# Reshaping a Three-Sided Grip on a DUF488 Domain

The patch of the target that this binder covers is largely greasy. Leucines, an isoleucine and aromatic rings form its middle, while polar and charged side chains sit around them. The target is a DUF488 domain-containing protein, and the binder is a 73-residue minibinder made of helices.

Target sequence: MGIRIVRLGSERSPDEGPRIGTVRRPPRGVPRTEFARQNWYDLWYPNLAPSVETMKLGQQAGDAAKWQIFAKRFLAEMRQPDAARTIALLATLSHHANFSLGCYCQDESRCHRSILRTLLKDCQASILS

Starting binder sequence: MSAEEIFEKLLSELRKNGLIDKETAEALREKVRRYGAERALVTLVLAIIAKTNNPEKLEAIIRIIERVLRESS

Predicted structure:
């Protein structure tokens, strides 16, 4: 049992469980009834997505220095009590259920999902991929 | 414990402590029937955290979830 960190829209793994979209906006041009069938997400959870202000920094992050500014701000947002407790609970839940977390970005290393992966690992989550 | 057993224990504890109402509990049980217990359990954890605005109530809910999951290991 465990968590997979995925790109939204990608092919589902066997036994992936529900896919959680850690994003603030739905996929462009997709009817809501198609979100699950087209592998975008089953559950929407923007509370683990960057704020609008922090997302703007990520969209402009063309180099490592700008990425580090984004990452520091997102980490600060994830240290707030509600987000931190959600991450800890999901880490514990990963030992009892299969589920995935995702965002739209192609490259995980330049996406907030890479930071969520690290935070979940720090909370002893079972991470499958 | 199975995801279904964990879900029902969690729902029972939250109801006993007055932290969710009957309507919310029934809506969550409908998700088990429609989508299965694993999705229902993940949905329960996320929805309760997202929808609880009172900080003291949120803390009480989180502690119950943590205890039930810990005891299910």
């Amino acid at each position: 049992m465990g968590i997979r960190i995925v790109r939204l829209g990608s092919e589902r793994s066997p036994d992936e469980g529900p896919r959680i979209g850690t994003v603030r906006r739905p996929p462009r041009g997709v009817p809501r009834t198609e979100f699950a069938r087209q592998n975008w997400y089953d559950l929407w959870y923007p509370n683990l997505a960057p704020s609008v202000e922090t997302m703007k920094l990520g969209q402009q992050a063309g180099d490592a220095a700008k990425w580090q500014i984004f990452a520091k701000r997102f980490l600060a947002e994830m240290r707030q009590p509600d987000a931190a407790r959600t991450i800890a609970l999901l880490a514990t839940l990963s030992h009892h259920a299969n589920f995935s977390l995702g965002c739209y970005c192609q490259d995980e290393s330049r996406c907030h999902r890479s930071i969520l992966r690290t935070l979940l690992k720090d909370c002893q989550a079972s991470i499958l991929s | 414990m199975s995801a279904e057993e964990i879900f029902e224990k969690l729902l029972s504890e939250l109801r006993k402590n007055g932290l969710i109402d009957k309507e919310t509990a029934e809506a969550l049980r409908e998700k088990v029937r429609r989508y299965g217990a694993e999705r229902a359990l993940v949905t329960l954890v996320l929805a309760i955290i997202a929808k609880t605005n009172n900080p003291e109530k949120l803390e009480a809910i989180i502690r119950i979830i943590e205890r039930v999951l810990r005891e299910s290991s």

Binder helix 3 lies across the centre of the patch. Its Val42 and Leu46 meet target residues Ile20, Tyr45, Leu90, Leu93 and Phe99, and its Val45 and Ile49 meet target Leu89. At one end, binder Glu38 reaches target Ala97 and Asn98. Binder helix 4 runs alongside, with Ile62 and Ile65 on target Leu89 and Leu69 near target Thr92, Leu93 and His96. Helix 1 adds Ile6, also against target His96.

Every structure and every binding effect described here is computed, and however plausible, none has been measured.

## E38Q

What happens when the acid at position 38, on helix 3, becomes its neutral amide? E38Q is predicted to be advantageous, and the variant becomes the best design so far. Glu38 touches target Ala97 and Asn98, and its side chain hydrogen-bonds to both the backbone and the side chain of Asn98. Gln38 keeps the packing and the backbone hydrogen bond but loses the one to the Asn98 side chain. The contacts alone therefore don't explain the gain; perhaps a neutral side chain is simply less costly to bury here than a charged one.

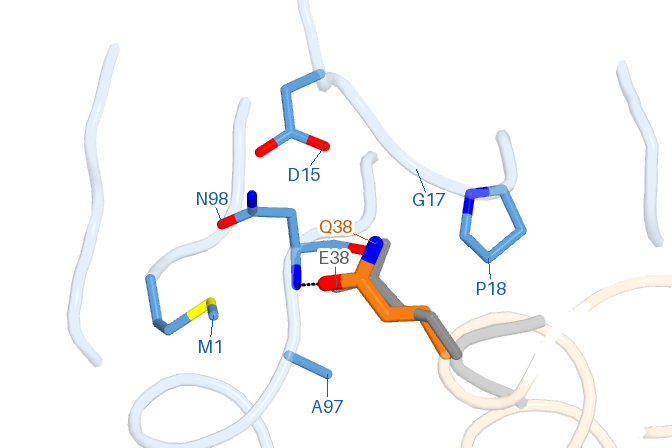
Close-up of E38Q, with the old side chain in gray, the new one in orange and target residues including Ala97 and Asn98 in blue. These views use one predicted model apiece and draw its polar contacts as dashes; the text goes by what most predictions agree on, which may be fewer bonds.

## A40G/V42M/S73Q

Can helix 3 take a glycine at 40 and a longer side chain at 42, with a glutamine at 73 in the end loop? Predicted binding is weaker, so none of the three mutations is kept. Val42 sits against target Pro18, Ile20, Leu43, Leu93 and Phe99; Met42 loses Ile20 and Leu43. Nearby, binder Leu46 lets go of target Leu90, and Ile49 of target Asp82 and Arg85. Residue 40 has no lasting target contact in either form, and residue 73 only brushes target His96 in both. The longer, more flexible methionine may fit this pocket less well than valine, but the mutations are not separated.

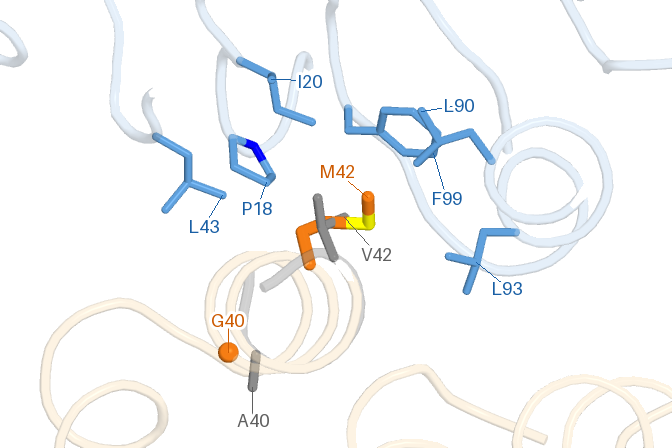
Close-up of V42M and A40G, with target residues including Pro18, Ile20, Leu43 and Phe99.

## I6K/Q38M/L46F

What if helix 1 gains a charge at 6 while helix 3 gains a methionine at 38 and an aromatic ring at 46? The combination is predicted to be tolerated, with binding about level, and the best design so far stays as it is. Lys6 replaces Ile6's packing on target His96 with a hydrogen bond. Met38 gives up the hydrogen bond to the Asn98 backbone but adds contact with target Met1. Phe46 keeps target Ile20, Tyr45 and Leu90 and adds Leu43 and Phe99, while neighbouring Val42 loses Ile20 and Leu43. The larger ring probably takes over surface that valine had covered, so contacts shift more than they grow.

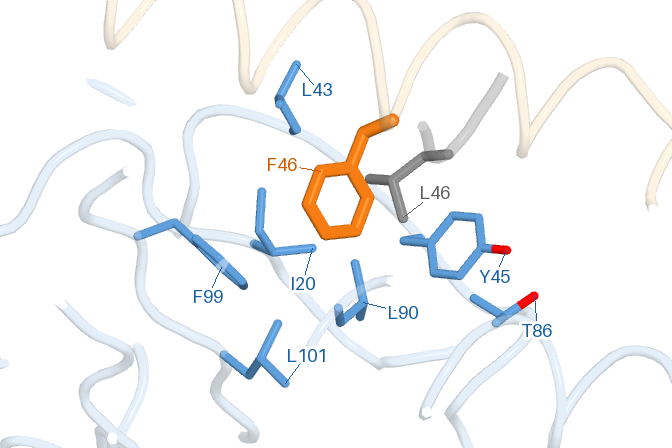
Close-up of L46F, with target residues including Ile20, Leu43, Tyr45 and Phe99.

## R39T/L41I/L69I

Do smaller or branched side chains serve at 39 and 41 on helix 3, and at 69 on helix 4? This variant is predicted to be damaging, and it is set aside. Thr39 still meets target Pro18, as Arg39 does, and Ile41 still meets target Leu93, as Leu41 does. The clearer change is at 69: Leu69 touches target Thr92, Leu93 and His96, and its backbone hydrogen-bonds to His96, whereas Ile69 loses both links to His96. Isoleucine's branch close to the backbone may suit this spot poorly, though the other two mutations could contribute.

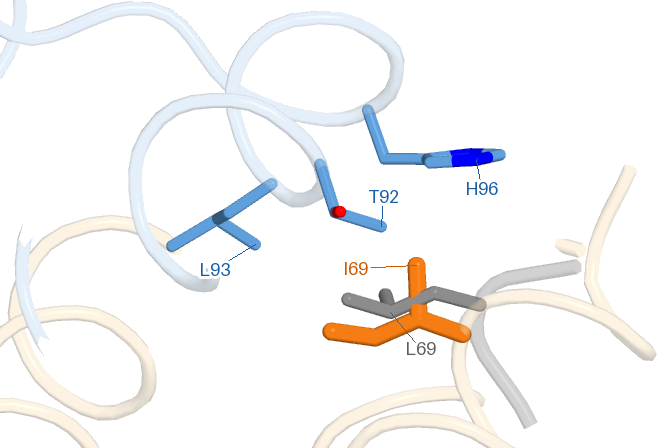
Close-up of L69I, with target residues Thr92, Leu93 and His96.

## I6Y/V42I/V45D

How does the interface respond to a tyrosine at 6 on helix 1, with an isoleucine at 42 and an aspartate at 45 on helix 3? Predicted binding is far weaker, and the best design so far is unchanged. Val45 rests on target Leu89; Asp45 leaves it and merely grazes Leu93. Tyr6 loses Ile6's hold on target His96. Ile42 gives up target Ile20 and Leu43 and picks up Ala97, while binder Gln38 loses its contacts with Ala97 and Asn98 altogether. A charged aspartate among leucines is a likely contributor, but the trial cannot assign the loss to one mutation.

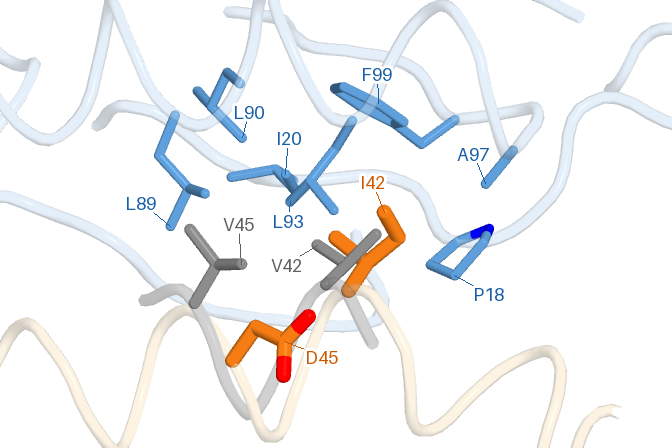
Close-up of V42I and V45D, with target residues including Ile20, Leu89, Leu93 and Phe99.

## A50G

What does one methyl group do at position 50, near the end of helix 3? Without it, the variant is predicted to be damaging, and alanine stays. Ala50 and Gly50 both make only slight contact with target Tyr45 and Asn47, and the one recorded loss is next door, where binder Ile49 no longer touches target Arg85. Glycine generally makes helices more flexible, which may matter more here than the lost methyl's own contact.

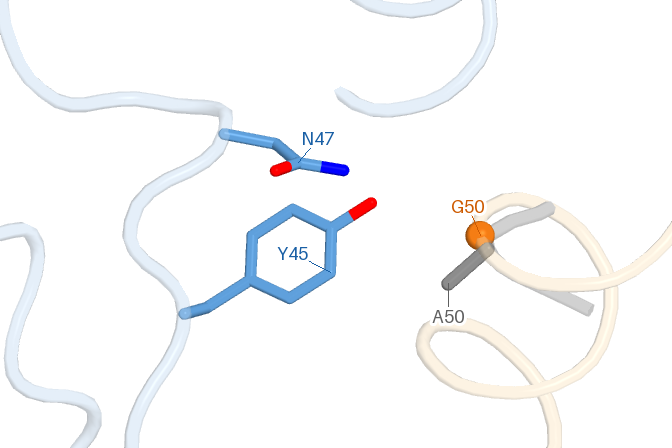
Close-up of A50G, with target residues Tyr45 and Asn47.

## T43I

Would a greasier side chain at 43, on helix 3, make better use of the target's own Leu43? Predicted binding is weaker, and threonine remains. Thr43 only skims target Leu43, while Ile43 sits firmly against it. In exchange, binder Gln38 loses its packing on target Asn98. That small trade doesn't fully explain the result, but it shows that an added greasy contact need not bring a predicted gain.

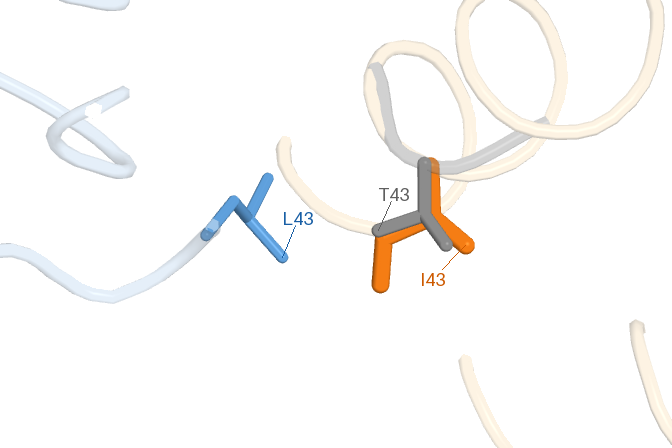
Close-up of T43I, with target residue Leu43.

## T43S/E59L/L69K

What if position 43 becomes serine while, on helix 4, 59 loses its charge and 69 gains one? The variant is predicted to be severely damaging, and nothing is carried forward. Glu59 forms a salt bridge with target Arg85; Leu59 makes no lasting target contact. Lys69 keeps only His96, losing Leu69's contacts with target Thr92 and Leu93 and the backbone hydrogen bond. Ser43 does settle on target Leu43. Losing an ion pair and placing a charge beside a greasy surface are both plausible causes, and they cannot be told apart here.

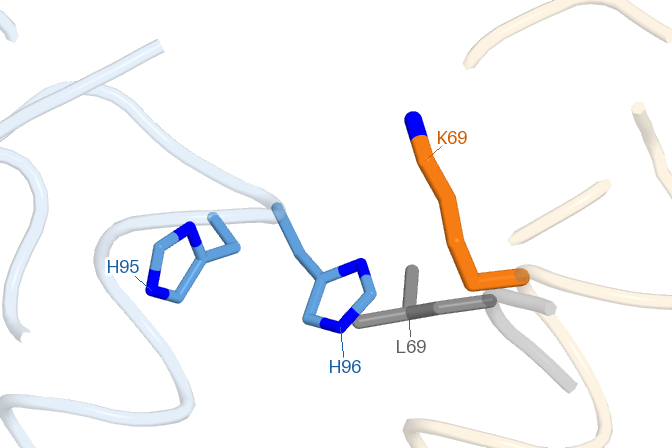
Close-up of L69K, with the old binder laid onto the new pose and target residues His95 and His96.

## I62V/L69Q/S72A

Can helix 4 be trimmed at 62 and 72 and made polar at 69? Predicted binding is weaker, and the best design so far stands. Val62 keeps both of Ile62's partners, target Arg85 and Leu89, and residue 72 lightly touches target His96 as either serine or alanine. Gln69 retains the backbone hydrogen bond to His96 and the contact with Thr92, but loses its packing on Leu93 and His96. A polar amide is probably a weaker match than leucine for that surface, though this variant doesn't isolate it.

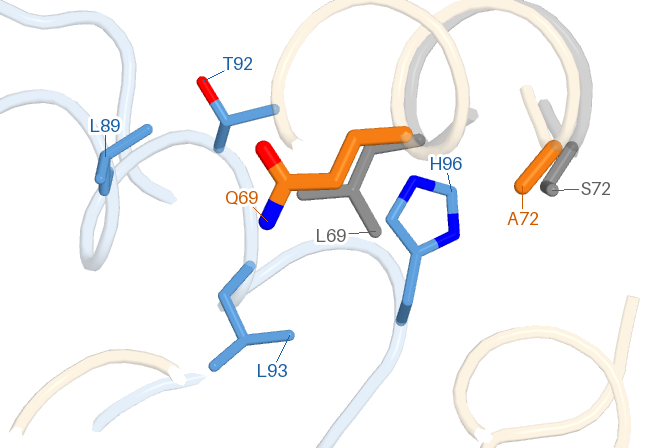
Close-up of L69Q and S72A, with target residues Leu89, Thr92, Leu93 and His96.

## V45T/L46F/S73T

What follows when 45 becomes more polar, 46 becomes aromatic and the loop residue 73 becomes threonine? The set is predicted to be tolerated, but with no clear gain it isn't adopted. Thr45 keeps Val45's contact with target Leu89 and adds Leu93. Phe46 holds target Ile20, Tyr45 and Leu90 and again reaches Phe99. Against that, binder Gln38 loses its hydrogen bond and packing at target Asn98, and Val42 loses Ile20. Residue 73 still only brushes His96. Threonine is close to valine in size, which may be why it can be accommodated at 45.

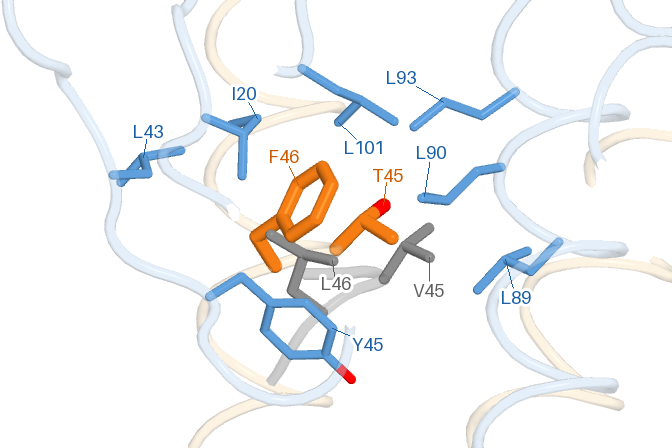
Close-up of L46F and V45T, with target residues including Ile20, Tyr45, Leu89 and Leu93.

## A3P/R39H/I49M

How does the design fare with a proline at 3 on helix 1, and a histidine at 39 and a methionine at 49 on helix 3? Together they are predicted to be advantageous, and all three join E38Q in the best design so far. Ala3 just grazes target His96, whereas Pro3 rests on Met1. His39 keeps Arg39's contact with target Pro18 and adds Leu43. Met49 keeps target Arg85, Thr86 and Leu89 but gives up Asp82. Binder Leu46 also gains Leu43, while Val42 loses Leu93. The new greasy contacts may help, but the credit belongs to the set, since no mutation is tested alone.

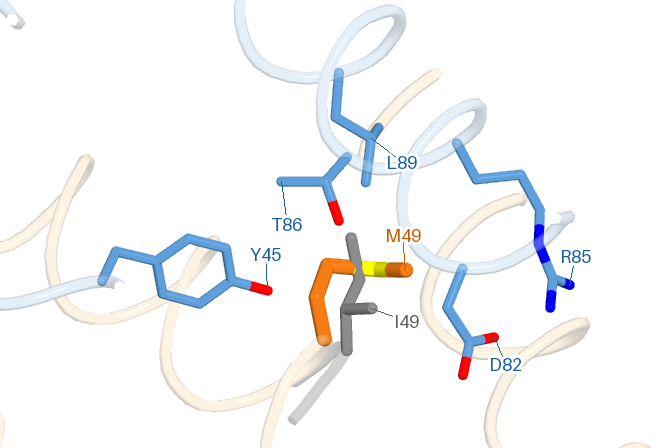
Close-up of I49M, with target residues Tyr45, Asp82, Arg85, Thr86 and Leu89.

## L58K

What does a positive charge do at 58, on helix 4, where target Asp82 and Arg85 are close by? L58K is predicted to be tolerated, with binding about the same, so leucine stays. Leu58 only skims Arg85; Lys58 forms a salt bridge with Asp82. The attraction to Asp82 may be offset by the nearby positive charge of Arg85.

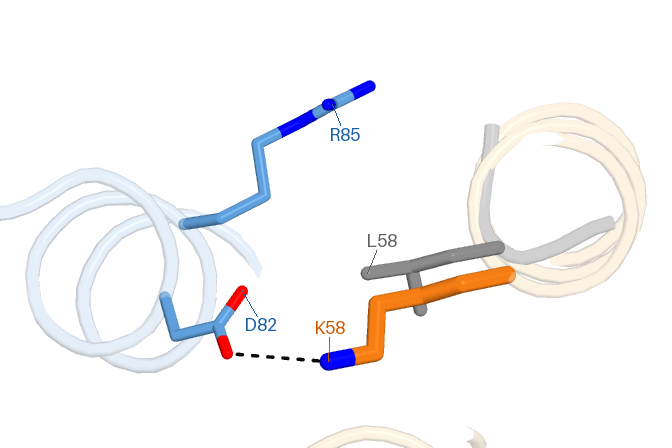
Close-up of L58K, with target residues Asp82 and Arg85.

## E59D

Does the acid at 59, on helix 4, need its full length? E59D is predicted to be tolerated: binding neither rises nor falls clearly, and glutamate is retained. Both acids form a salt bridge with target Arg85. Aspartate is shorter but carries the same charge, which probably accounts for the similar outcome.

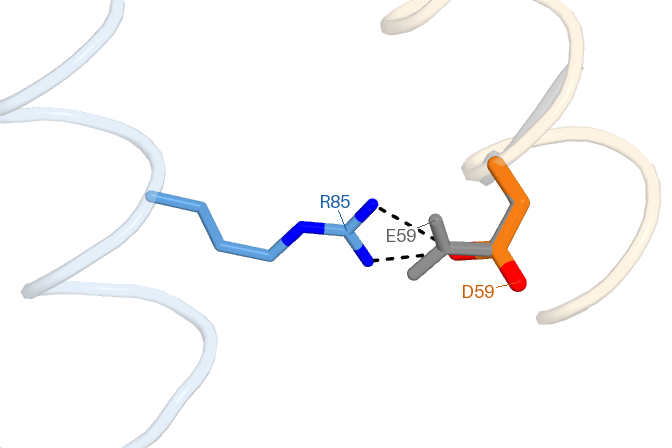
Close-up of E59D, with target residue Arg85.

## V42Y/V45M/M49I

Can helix 3 carry a tyrosine at 42 and a methionine at 45, with 49 returned to its original isoleucine? Predicted binding is far weaker, and the variant is dropped. In the best design so far, Val42 meets target Pro18, Ile20, Leu43 and Phe99, Val45 meets Leu89, and Met49 meets Arg85, Thr86 and Leu89. For the variant, the modelled placement is too uncertain for its new contacts to be read. The bulk of tyrosine in place of valine is one possible cause, but the three mutations remain entangled.

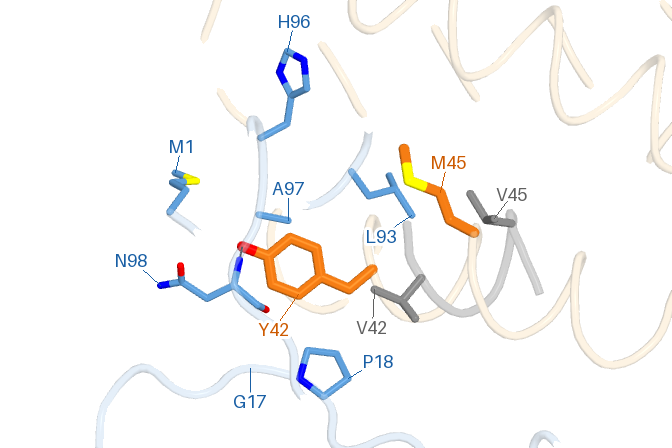
Close-up of V42Y and V45M, with target residues including Pro18, Leu93, Ala97 and Asn98.

## S72A

Does the hydroxyl at 72, near the end of helix 4, matter? S72A is predicted to be tolerated, leaving binding about level and the best design so far as it was. Serine and alanine both make only marginal contact with target His96. With so little contact on either side of the change, a small effect is unsurprising.

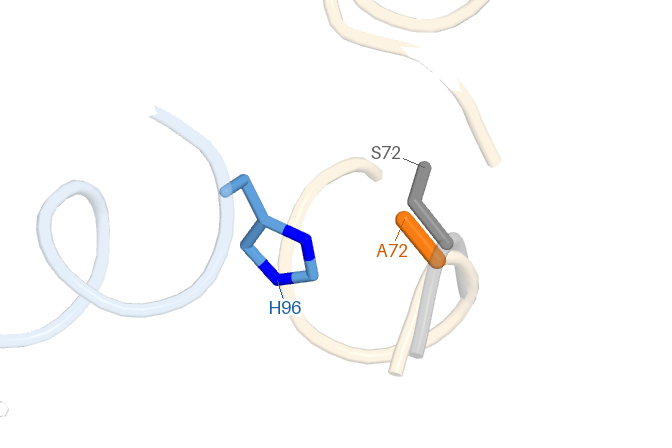
Close-up of S72A, with target residue His96.

## V45I

What does one extra carbon bring at 45, in the middle of helix 3? V45I is predicted to be tolerated, with no clear change in binding, and valine stays. Val45 sits on target Leu89; Ile45 keeps that contact and extends to Leu93. Meanwhile, binder Met49 loses target Arg85. The added greasy contact may be cancelled by that loss.

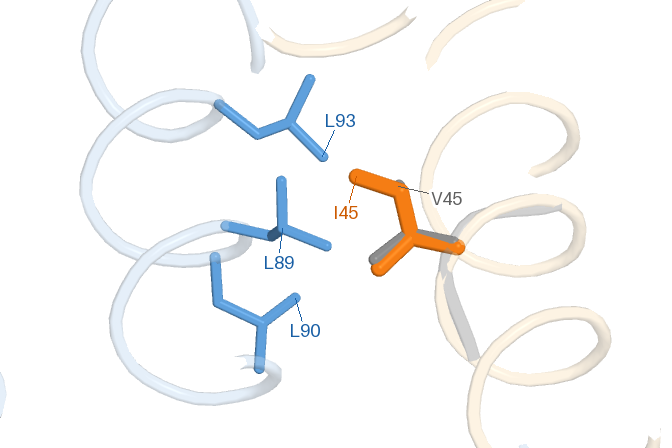
Close-up of V45I, with target residues Leu89, Leu90 and Leu93.

## V45I/L58K/I62R

What if that same isoleucine is joined by two positive charges on helix 4, at 58 and 62? The variant is predicted to be tolerated, its binding about equal, and it isn't carried forward. Ile45 again spans target Leu89 and Leu93, and Lys58 again pairs with Asp82. Arg62 still touches Arg85 and Leu89, as Ile62 does, but brings like charges together at Arg85, and the salt bridge from binder Glu59 to Arg85 disappears. Attraction at Asp82 may balance repulsion at Arg85.

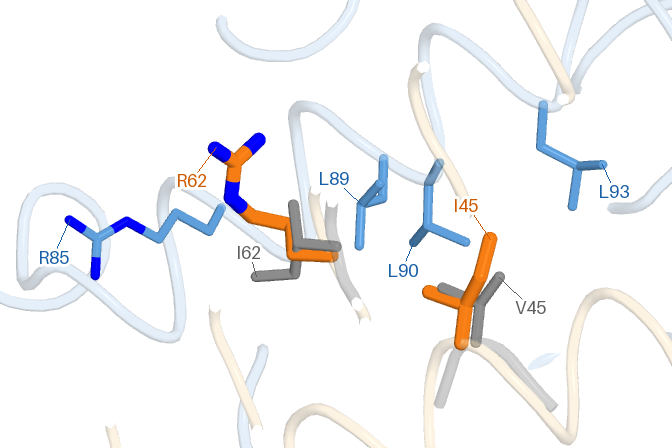
Close-up of V45I and I62R, with target residues Arg85, Leu89, Leu90 and Leu93.

## L58M

Can a flexible, uncharged methionine stand in for leucine at 58 on helix 4? L58M is predicted to be damaging, and leucine is kept. Leu58 has slight contact with target Arg85, and Met58 has slight contact with both Arg85 and Asp82. These contacts offer no explanation for the weaker prediction.

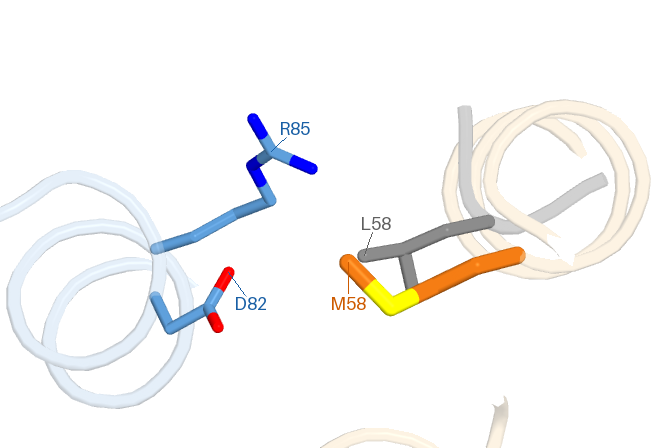
Close-up of L58M, with target residues Asp82 and Arg85.

## The Design That Emerges

The overall best design carries A3P, E38Q, R39H and I49M, and its predicted binding is stronger than the starting design's.

Final binder sequence: MSPEEIFEKLLSELRKNGLIDKETAEALREKVRRYGAQHALVTLVLAIMAKTNNPEKLEAIIRIIERVLRESS

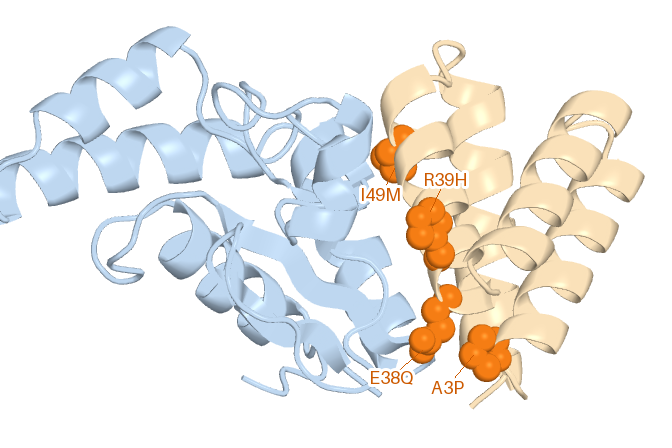
The whole final complex, with the target in pale blue, the binder in pale orange and the side chains that differ from the start as orange spheres.

## What This Target Wants from a Binder

The predictions favor a greasy ridge along helix 3. Position 42 appears to want valine: methionine, isoleucine and tyrosine all occur in weaker variants, though always in company. Position 45 accepts valine or isoleucine, and threonine in one tolerated set; aspartate appears only in a far weaker one. Position 46 takes leucine, with phenylalanine tolerated in two combinations. Methionine at 49 belongs to an advantageous set, but its own share is unknown.

At the end of helix 3 near target Asn98, neutral glutamine is favored over glutamate at 38, the clearest single gain. Threonine is favored over isoleucine at 43, and alanine over glycine at 50.

On helix 4, leucine looks best at 69, since isoleucine, lysine and glutamine each come with weaker predicted binding, never alone. Near target Asp82 and Arg85, an acid at 59 suits the local charge, and 58 accepts leucine or lysine but not methionine. Position 72 is permissive.

What to avoid, then, is a charge facing the target's leucines, glycine within helix 3, and the assumption that one more contact must improve the prediction.